The target was a DUF6894 domain-containing protein from Bradyrhizobium.

Target sequence: MSRYFFHVVGGDREYRDDNGLRFDSSQDAAAHAAKIAAELAQDGDQYRGFAVVVTDEDDRELKRVFVKLTEASS

Starting nanobody, numbered sequentially along the chain: QVQLQESGGGLVQPGGSLRLSCAASGFTDYIIAMRWYRQAPGEEREFVAFILYTPNLKNYADSVKGRFTISRDNGKNTLYLQMNSLKPEDTAVYFCVALDENGDKSWGQGTQVTVSS

A model of the two together, with the target as the first chain:
Amino acid sequence: MSRYFFHVVGGDREYRDDNGLRFDSSQDAAAHAAKIAAELAQDGDQYRGFAVVVTDEDDRELKRVFVKLTEASS
Amino acid sequence: QVQLQESGGGLVQPGGSLRLSCAASGFTDYIIAMRWYRQAPGEEREFVAFILYTPNLKNYADSVKGRFTISRDNGKNTLYLQMNSLKPEDTAVYFCVALDENGDKSWGQGTQVTVSS
Repeated sequence: MSRYFFHVVGGDREYRDDNGLRFDSSQDAAAHAAKIAAELAQDGDQYRGFAVVVTDEDDRELKRVFVKLTEASS
Repeated sequence: QVQLQESGGGLVQPGGSLRLSCAASGFTDYIIAMRWYRQAPGEEREFVAFILYTPNLKNYADSVKGRFTISRDNGKNTLYLQMNSLKPEDTAVYFCVALDENGDKSWGQGTQVTVSS
């Protein structure tokens, strides 16, 4: 288990994660980041172009998950 | 599966304040995000406030910005909604919703807020 940090970034805004969460792998941390990104996408366009950045304890970027645009109708 | 219990609703005069609580219980290791919604009689359910737990990020419906504050109690999985400068238009049943670690959403039963003279 390692500690991973989940920062939300976009434009000139950044919301840094000071606490982090523990996961067995970076793949599990990336899946968590995808859930955050999906949740942000529900708030219309205000998080357009934002991403959830996963880092380790040394602030190394391991993964970047973009907030998907949900505007397309199907 | 997370169970949610809202409390703190009631009757209040215009300009007054209320603090709603949403206590989470049952199976959960952590909560990803929580929301408050409200529904007035004969109307659609309406978004009120959002909090992301990690990182800490908050957002509000335009109609409540500056009057309502969403917050949480560290380590107790309790969500709050501080409602100030209440108006008759804020009269509704208020629901909390939690997104758990598995991506599942759970809804509370609701608490009535009535703003009237």

Every structure and outcome below is a computed prediction about the interface, and none was measured.

## Mutant 1: position 105

After p.Lys105Asn in CDR3, the binder was predicted to hold the target more tightly than the starting design did, and it became the current lead. Lys105 had formed a salt bridge with target Glu39 and a hydrogen bond to Gln42, whereas asparagine made no lasting contact. The benefit may have been indirect, as new hydrogen bonds joined binder Tyr30 to the target's Arg22 backbone and binder Glu101 to target His32.

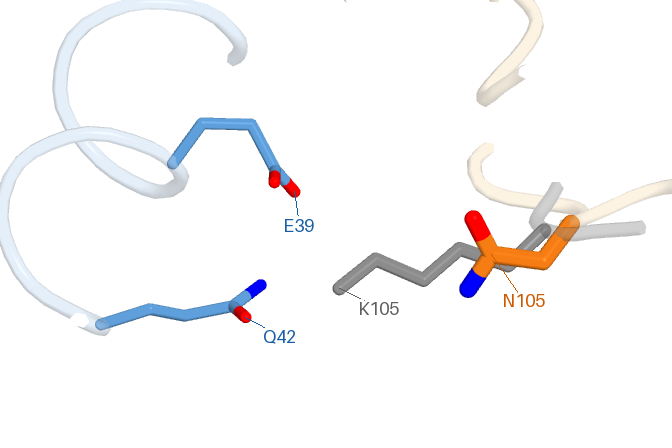
The p.Lys105Asn substitution, with the old side chain gray, the new one orange, and target Glu39 and Gln42 blue. These views use one predicted model apiece and draw its polar contacts as dashes; the description keeps to bonds found in a majority of the models.

## Mutant 2: position 32

The predicted outcome of p.Ile32Met in CDR1 was a loss of target engagement. Both side chains rested against target helix residues His32, Lys35 and Ile36, so the more flexible methionine reached nothing new. Binder Tyr30 shifted to target His32, and both hydrogen bonds gained in mutant 1 disappeared, which may explain the loss.

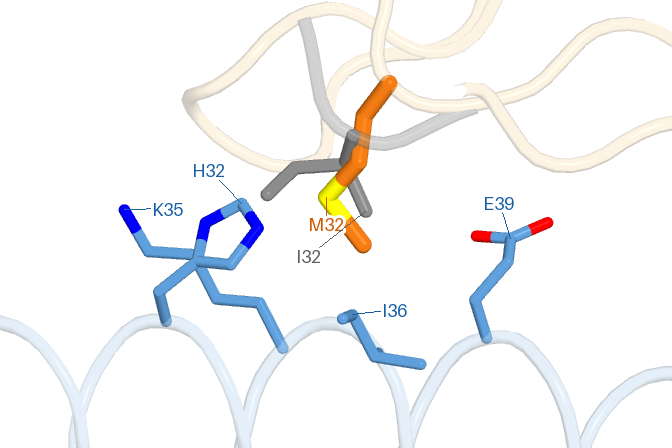
The p.Ile32Met substitution beside target His32, Lys35, Ile36 and Glu39.

## Mutant 3: position 57

With p.Leu57Ile in CDR2, the binder roughly matched the current lead in prediction, and the substitution was not kept. Isoleucine still touched target Val8 and Tyr15 but gave up Leu40 and Tyr47. New contacts from binder Arg35 and Phe50 to target Asp43 may have compensated.

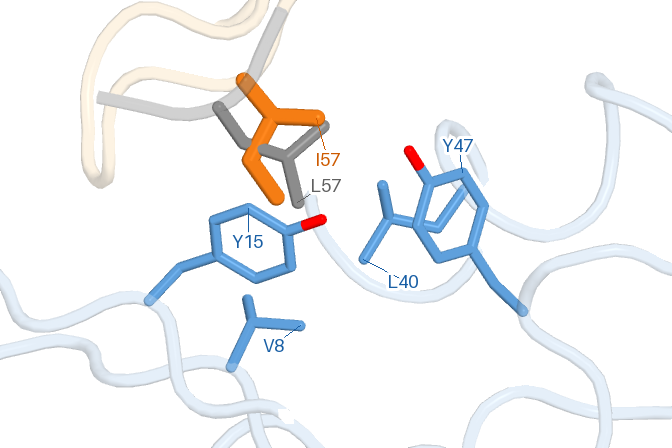
The p.Leu57Ile substitution with target Val8, Tyr15, Leu40 and Tyr47.

## Mutant 4: positions 54, 55, 99 and 101

Carrying p.Thr54Ile, p.Pro55Lys, p.Leu99Tyr and p.Glu101Gln, the nanobody was expected to bind far more weakly than the current lead. Thr54 and Glu101 had hydrogen-bonded to target Asp17 and His32, respectively, while Pro55 had lain against target Val8, Tyr15 and Asp17. The mutant could not be placed reliably on the target, so its contacts offered no explanation.

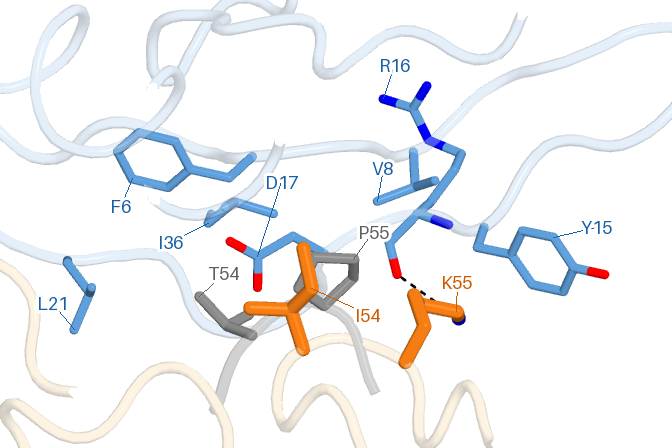
The p.Thr54Ile and p.Pro55Lys substitutions with target residues including Val8, Tyr15, Asp17 and Leu21.

## Mutant 5: positions 57 and 58

After p.Leu57Ile and p.Lys58Ile, the modelled binder held on more tightly than the current lead and replaced it. Ile57 retained target Val8, Tyr15 and Tyr47 but lost Leu40. Since p.Leu57Ile alone had been neutral, p.Lys58Ile probably mattered, by itself or in combination. Neither residue at position 58 touched the target consistently, so the contacts left the gain unexplained.

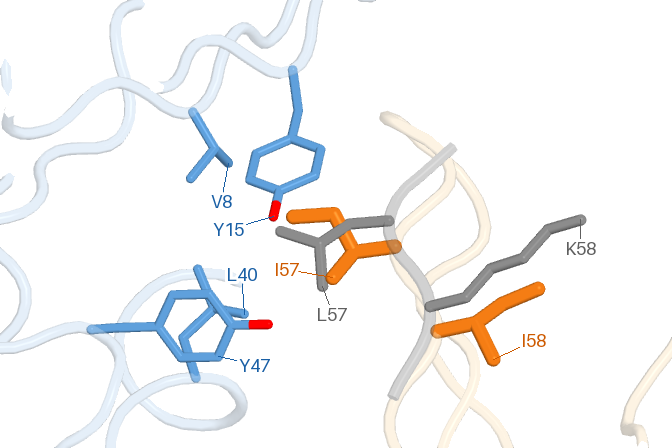
The p.Leu57Ile and p.Lys58Ile substitutions with target Val8, Tyr15, Leu40 and Tyr47.

## Mutant 6: positions 30 and 33

The computed outcome of p.Tyr30Ser and p.Ala33Val was a loss of engagement. Serine gave up the tyrosine's packing against target Leu21 and Phe23 and its hydrogen bond to the Arg22 backbone. Valine pressed against target Glu39, which alanine had only grazed. Either losing the ring or placing nonpolar bulk beside a charge could have been costly.

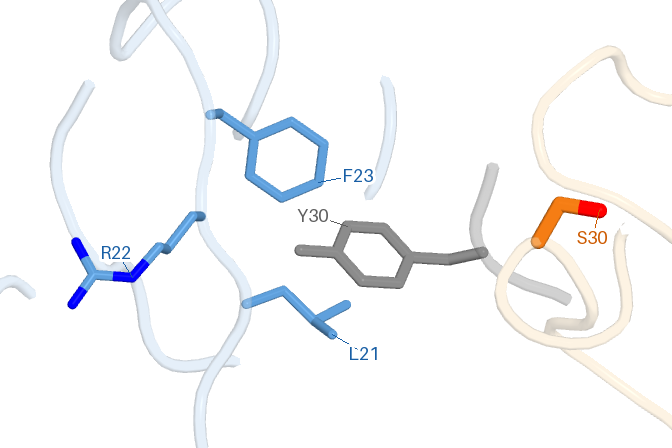
The p.Tyr30Ser substitution with target Leu21, Arg22 and Phe23.

## Mutant 7: positions 33, 35, 99 and 103

With p.Ala33Ser, p.Arg35Glu, p.Leu99Tyr and p.Gly103Arg in place, the binder was predicted to underperform the current lead. Binder Arg35 had paired with the target's acidic Glu39 and Asp43, and glutamate put a negative charge beside both. That repulsion plausibly outweighed a new hydrogen bond from Ser33 to target Glu39. Tyr99 preserved packing on that glutamate, while Arg103 found no stable partner.

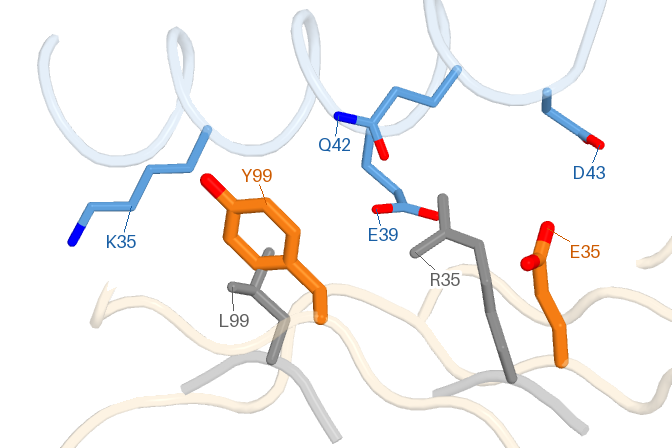
The p.Arg35Glu and p.Leu99Tyr substitutions with target Lys35, Glu39, Gln42 and Asp43.

## Mutant 8: positions 99 to 102

Carrying p.Leu99Phe, p.Asp100Leu, p.Glu101Asp and p.Asn102Leu, the nanobody was predicted to be a weaker binder than the current lead. The shorter Asp101 kept target His32 but lost Phe23 and a backbone hydrogen bond to Lys35, while contacts at the other three positions changed little. Binder Tyr30 also lost its hold on target Leu21 to Phe23, suggesting that the disturbance spread beyond CDR3.

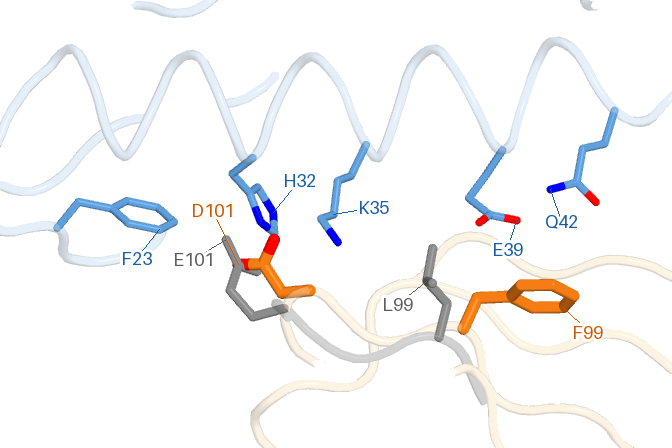
The p.Glu101Asp and p.Leu99Phe substitutions with target Phe23, His32, Lys35, Glu39 and Gln42.

## Mutant 9: positions 32 and 52

After p.Ile32Phe and p.Leu52Phe, the binder was expected to hold on far more loosely than the current lead. Ile32 had sat against target His32 and Lys35, and Leu52 against target Ile36. Two aromatic rings may have been too bulky for this helical surface, but no dependable binding geometry emerged to show it.

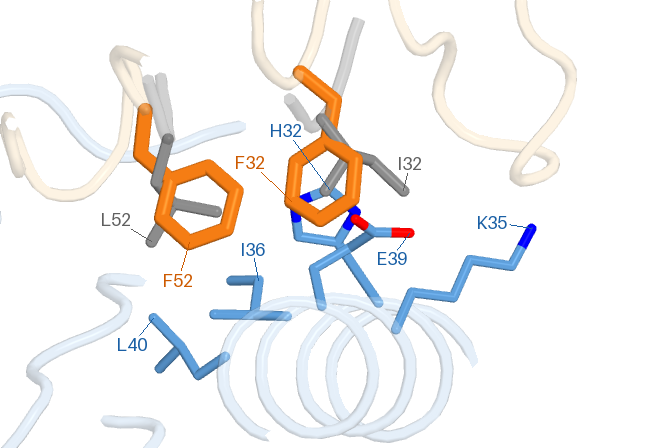
The p.Ile32Phe and p.Leu52Phe substitutions with target residues including His32, Lys35 and Ile36.

## Mutant 10: positions 55 and 103

The predicted outcome of p.Pro55Ile and p.Gly103Lys was a large loss of engagement. Ile55 kept target Val8, Tyr15 and Asp17 but lost Phe6, and Lys103 made no persistent contact. These modest changes hardly explained so large a drop. Proline and glycine may have supported the loop shapes, and a positive charge may have been unwelcome near target Lys35.

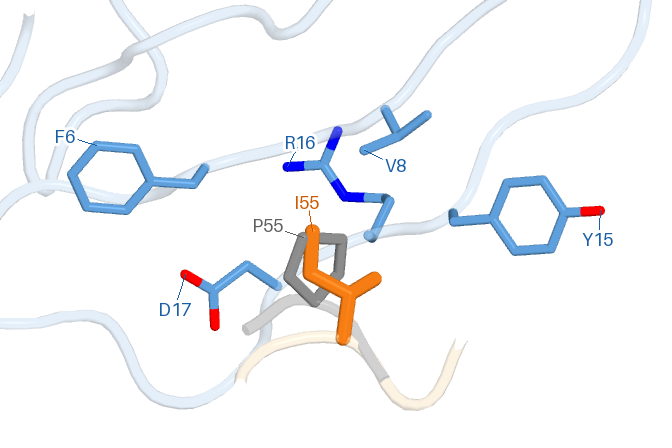
The p.Pro55Ile substitution with target Phe6, Val8, Tyr15, Arg16 and Asp17.

## Mutant 11: positions 33, 54, 99 and 103

With p.Ala33Thr, p.Thr54Gln, p.Leu99Tyr and p.Gly103Asp in place, the binder outperformed the current lead in prediction, and all four were carried forward. Thr33 hydrogen-bonded to target Glu39, and the longer Gln54 formed hydrogen bonds to target Asp17 and the Gly20 backbone, where threonine had offered only packing. Target Lys35 gained packing from binder Tyr99 and salt bridges from binder Asp103 and Glu101. Better polar complementarity probably helped, although no single substitution could be credited.

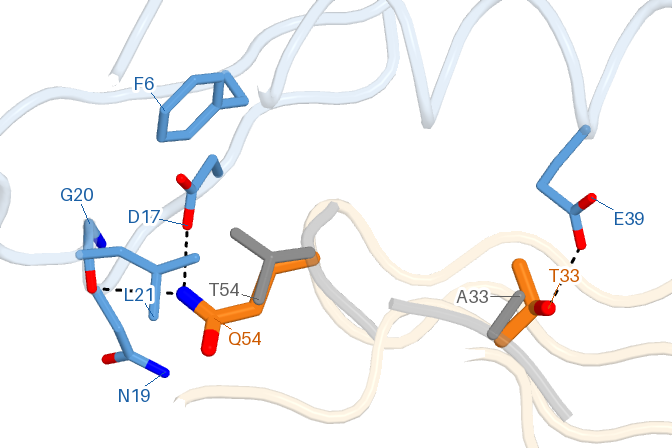
The p.Thr54Gln and p.Ala33Thr substitutions with target residues including Asp17, Gly20 and Glu39.

## Mutant 12: positions 33 and 54

Carrying p.Thr33Ser and p.Gln54Ile, the nanobody was expected to bind more weakly than the current lead. Serine kept the hydrogen bond to target Glu39 but lost threonine's packing. Isoleucine lay against target Phe6, Asp17 and Leu21, yet its hydrocarbon side chain could not replace glutamine's hydrogen bonds. Either loss may have contributed.

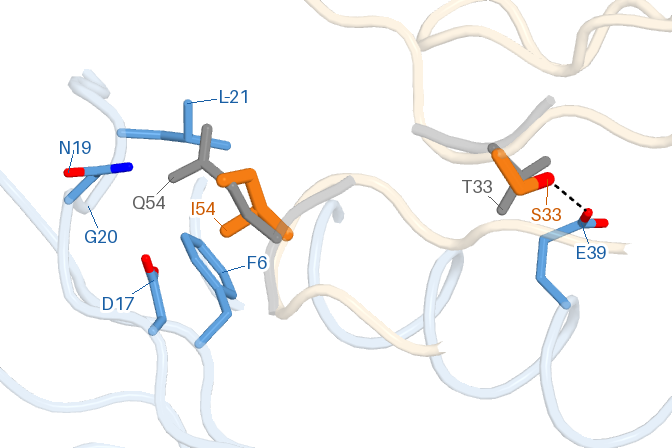
The p.Gln54Ile and p.Thr33Ser substitutions with target residues including Phe6, Asp17, Gly20 and Glu39.

## Mutant 13: position 50

After p.Phe50Asp, the modelled binder held the target more loosely than the current lead did. Phenylalanine had made a hydrophobic contact with target Leu40. Aspartate removed it and brought a negative charge close to target Asp43, so lost packing and repulsion probably acted together.

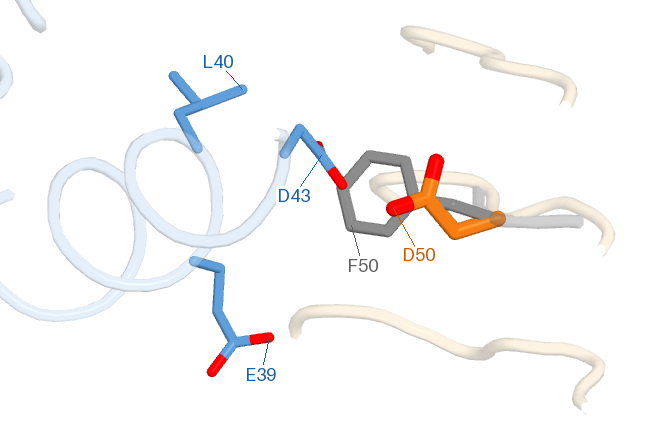
The p.Phe50Asp substitution with target Glu39, Leu40 and Asp43.

## Mutant 14: positions 30, 33, 54 and 99

The computed outcome of p.Tyr30Phe, p.Thr33Asp, p.Gln54Ile and p.Tyr99Lys was a large loss of engagement. Phe30 lost the tyrosine's contacts, and Ile54 lacked glutamine's hydrogen bonds. Although Lys99 formed a salt bridge with target Glu39, binder Asp33 and Asp103 both sat near that same acid, and Asp103 no longer paired with target Lys35. Repulsion likely compounded the missing contacts.

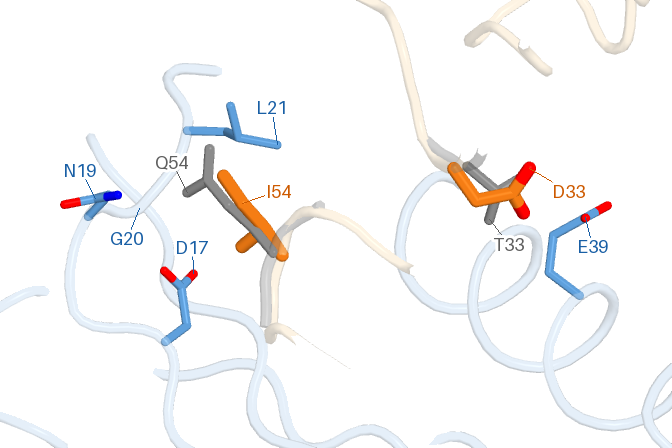
The p.Gln54Ile and p.Thr33Asp substitutions with target residues including Asp17, Gly20 and Glu39.

## Mutant 15: position 30

With p.Tyr30Thr in place, the binder was predicted to roughly match the current lead, which was retained. Threonine lost all of tyrosine's contacts with target Leu21, Arg22 and Phe23, while binder Phe47 gained one with target Asp43. The ring thus seemed dispensable in this background, a caution against blaming position 30 alone for mutants 6 and 14.

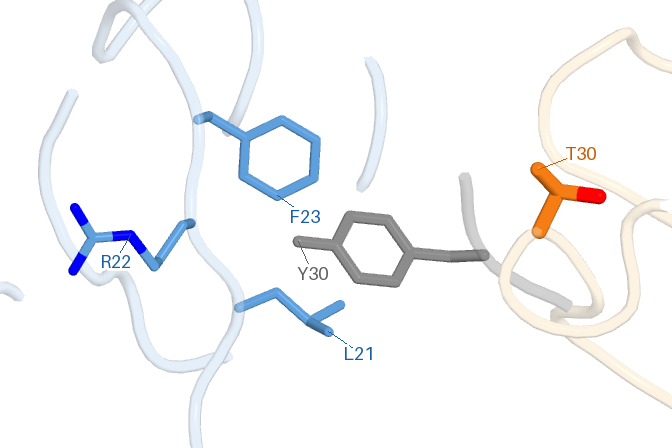
The p.Tyr30Thr substitution with target Leu21, Arg22 and Phe23.

## Mutant 16: positions 57 and 99

Carrying p.Ile57Leu and p.Tyr99Asn, the nanobody was predicted to be a weaker binder than the current lead. Leucine touched target Val8, Tyr15 and Tyr47, just as isoleucine had. Asn99 gained a hydrogen bond to target Glu39 but lost the ring's packing along target Lys35. Position 99 was the likelier cause, though it was not tested alone.

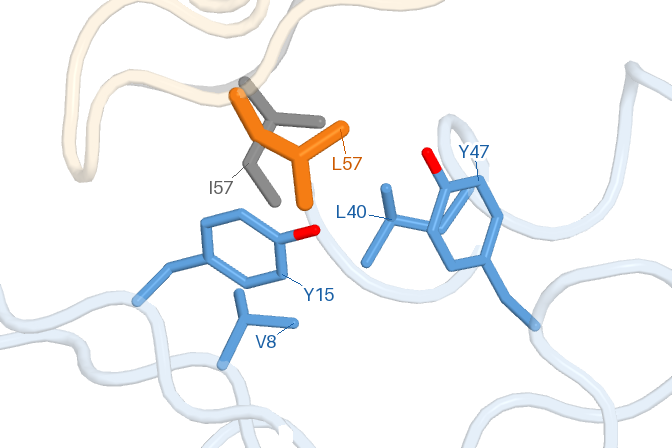
The p.Ile57Leu substitution with target Val8, Tyr15, Leu40 and Tyr47.

## Mutant 17: positions 54 and 101

After p.Gln54Thr and p.Glu101Gln, the binder was expected to hold on more loosely than the current lead. The shorter Thr54 lost the hydrogen bonds to target Asp17 and Gly20. Neutral Gln101 kept its hydrogen bonds but could not form the salt bridge with target Lys35. Reach at one position and charge at the other may both have mattered.

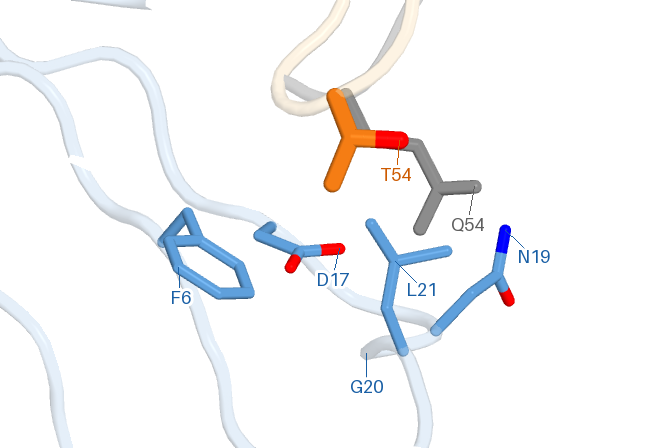
The p.Gln54Thr substitution with target Phe6, Asp17, Asn19, Gly20 and Leu21.

## What the predictions favored

Mutant 11 was the best design overall, predicted to bind far better than the starting nanobody. It carried p.Ala33Thr, p.Thr54Gln, p.Leu57Ile, p.Lys58Ile, p.Leu99Tyr, p.Gly103Asp and p.Lys105Asn.

Final sequence: QVQLQESGGGLVQPGGSLRLSCAASGFTDYIITMRWYRQAPGEEREFVAFILYQPNIINYADSVKGRFTISRDNGKNTLYLQMNSLKPEDTAVYFCVAYDENDDNSWGQGTQVTVSS

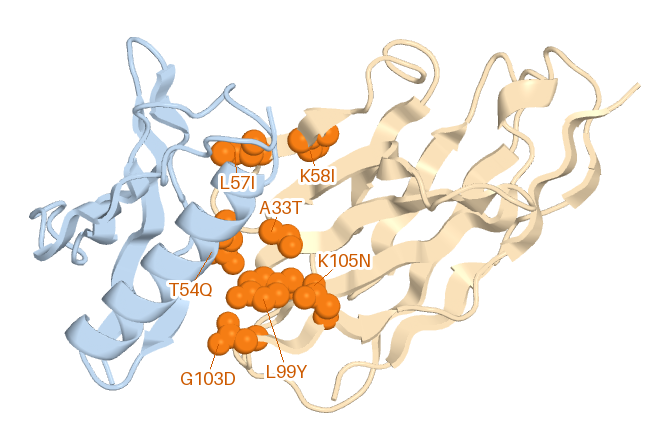
The final complex, with the target pale blue, the binder pale orange, and side chains that differ from the start as orange spheres.

Along the target helix, the predictions favored matched charges and hydrogen bonds: binder Arg35 and Thr33 facing target Glu39, acidic residues at binder positions 101 and 103 facing target Lys35, and binder Tyr99 lying against both target residues. At binder position 54, they favored a polar side chain long enough to bond with target Asp17 and Gly20.

Nonpolar packing came from binder Ile32, Phe50 and Leu52 on the helix, and from Pro55 and Ile57 on the target's strands. Binder Ile58 and Asn105 were favored without direct contacts, while position 30 tolerated threonine.

Designs fared worse in prediction when they placed acids near target Glu39 or Asp43, enlarged binder position 32, or included replacements of binder Pro55 or a positive charge at 103, although much of that evidence came from combined substitutions.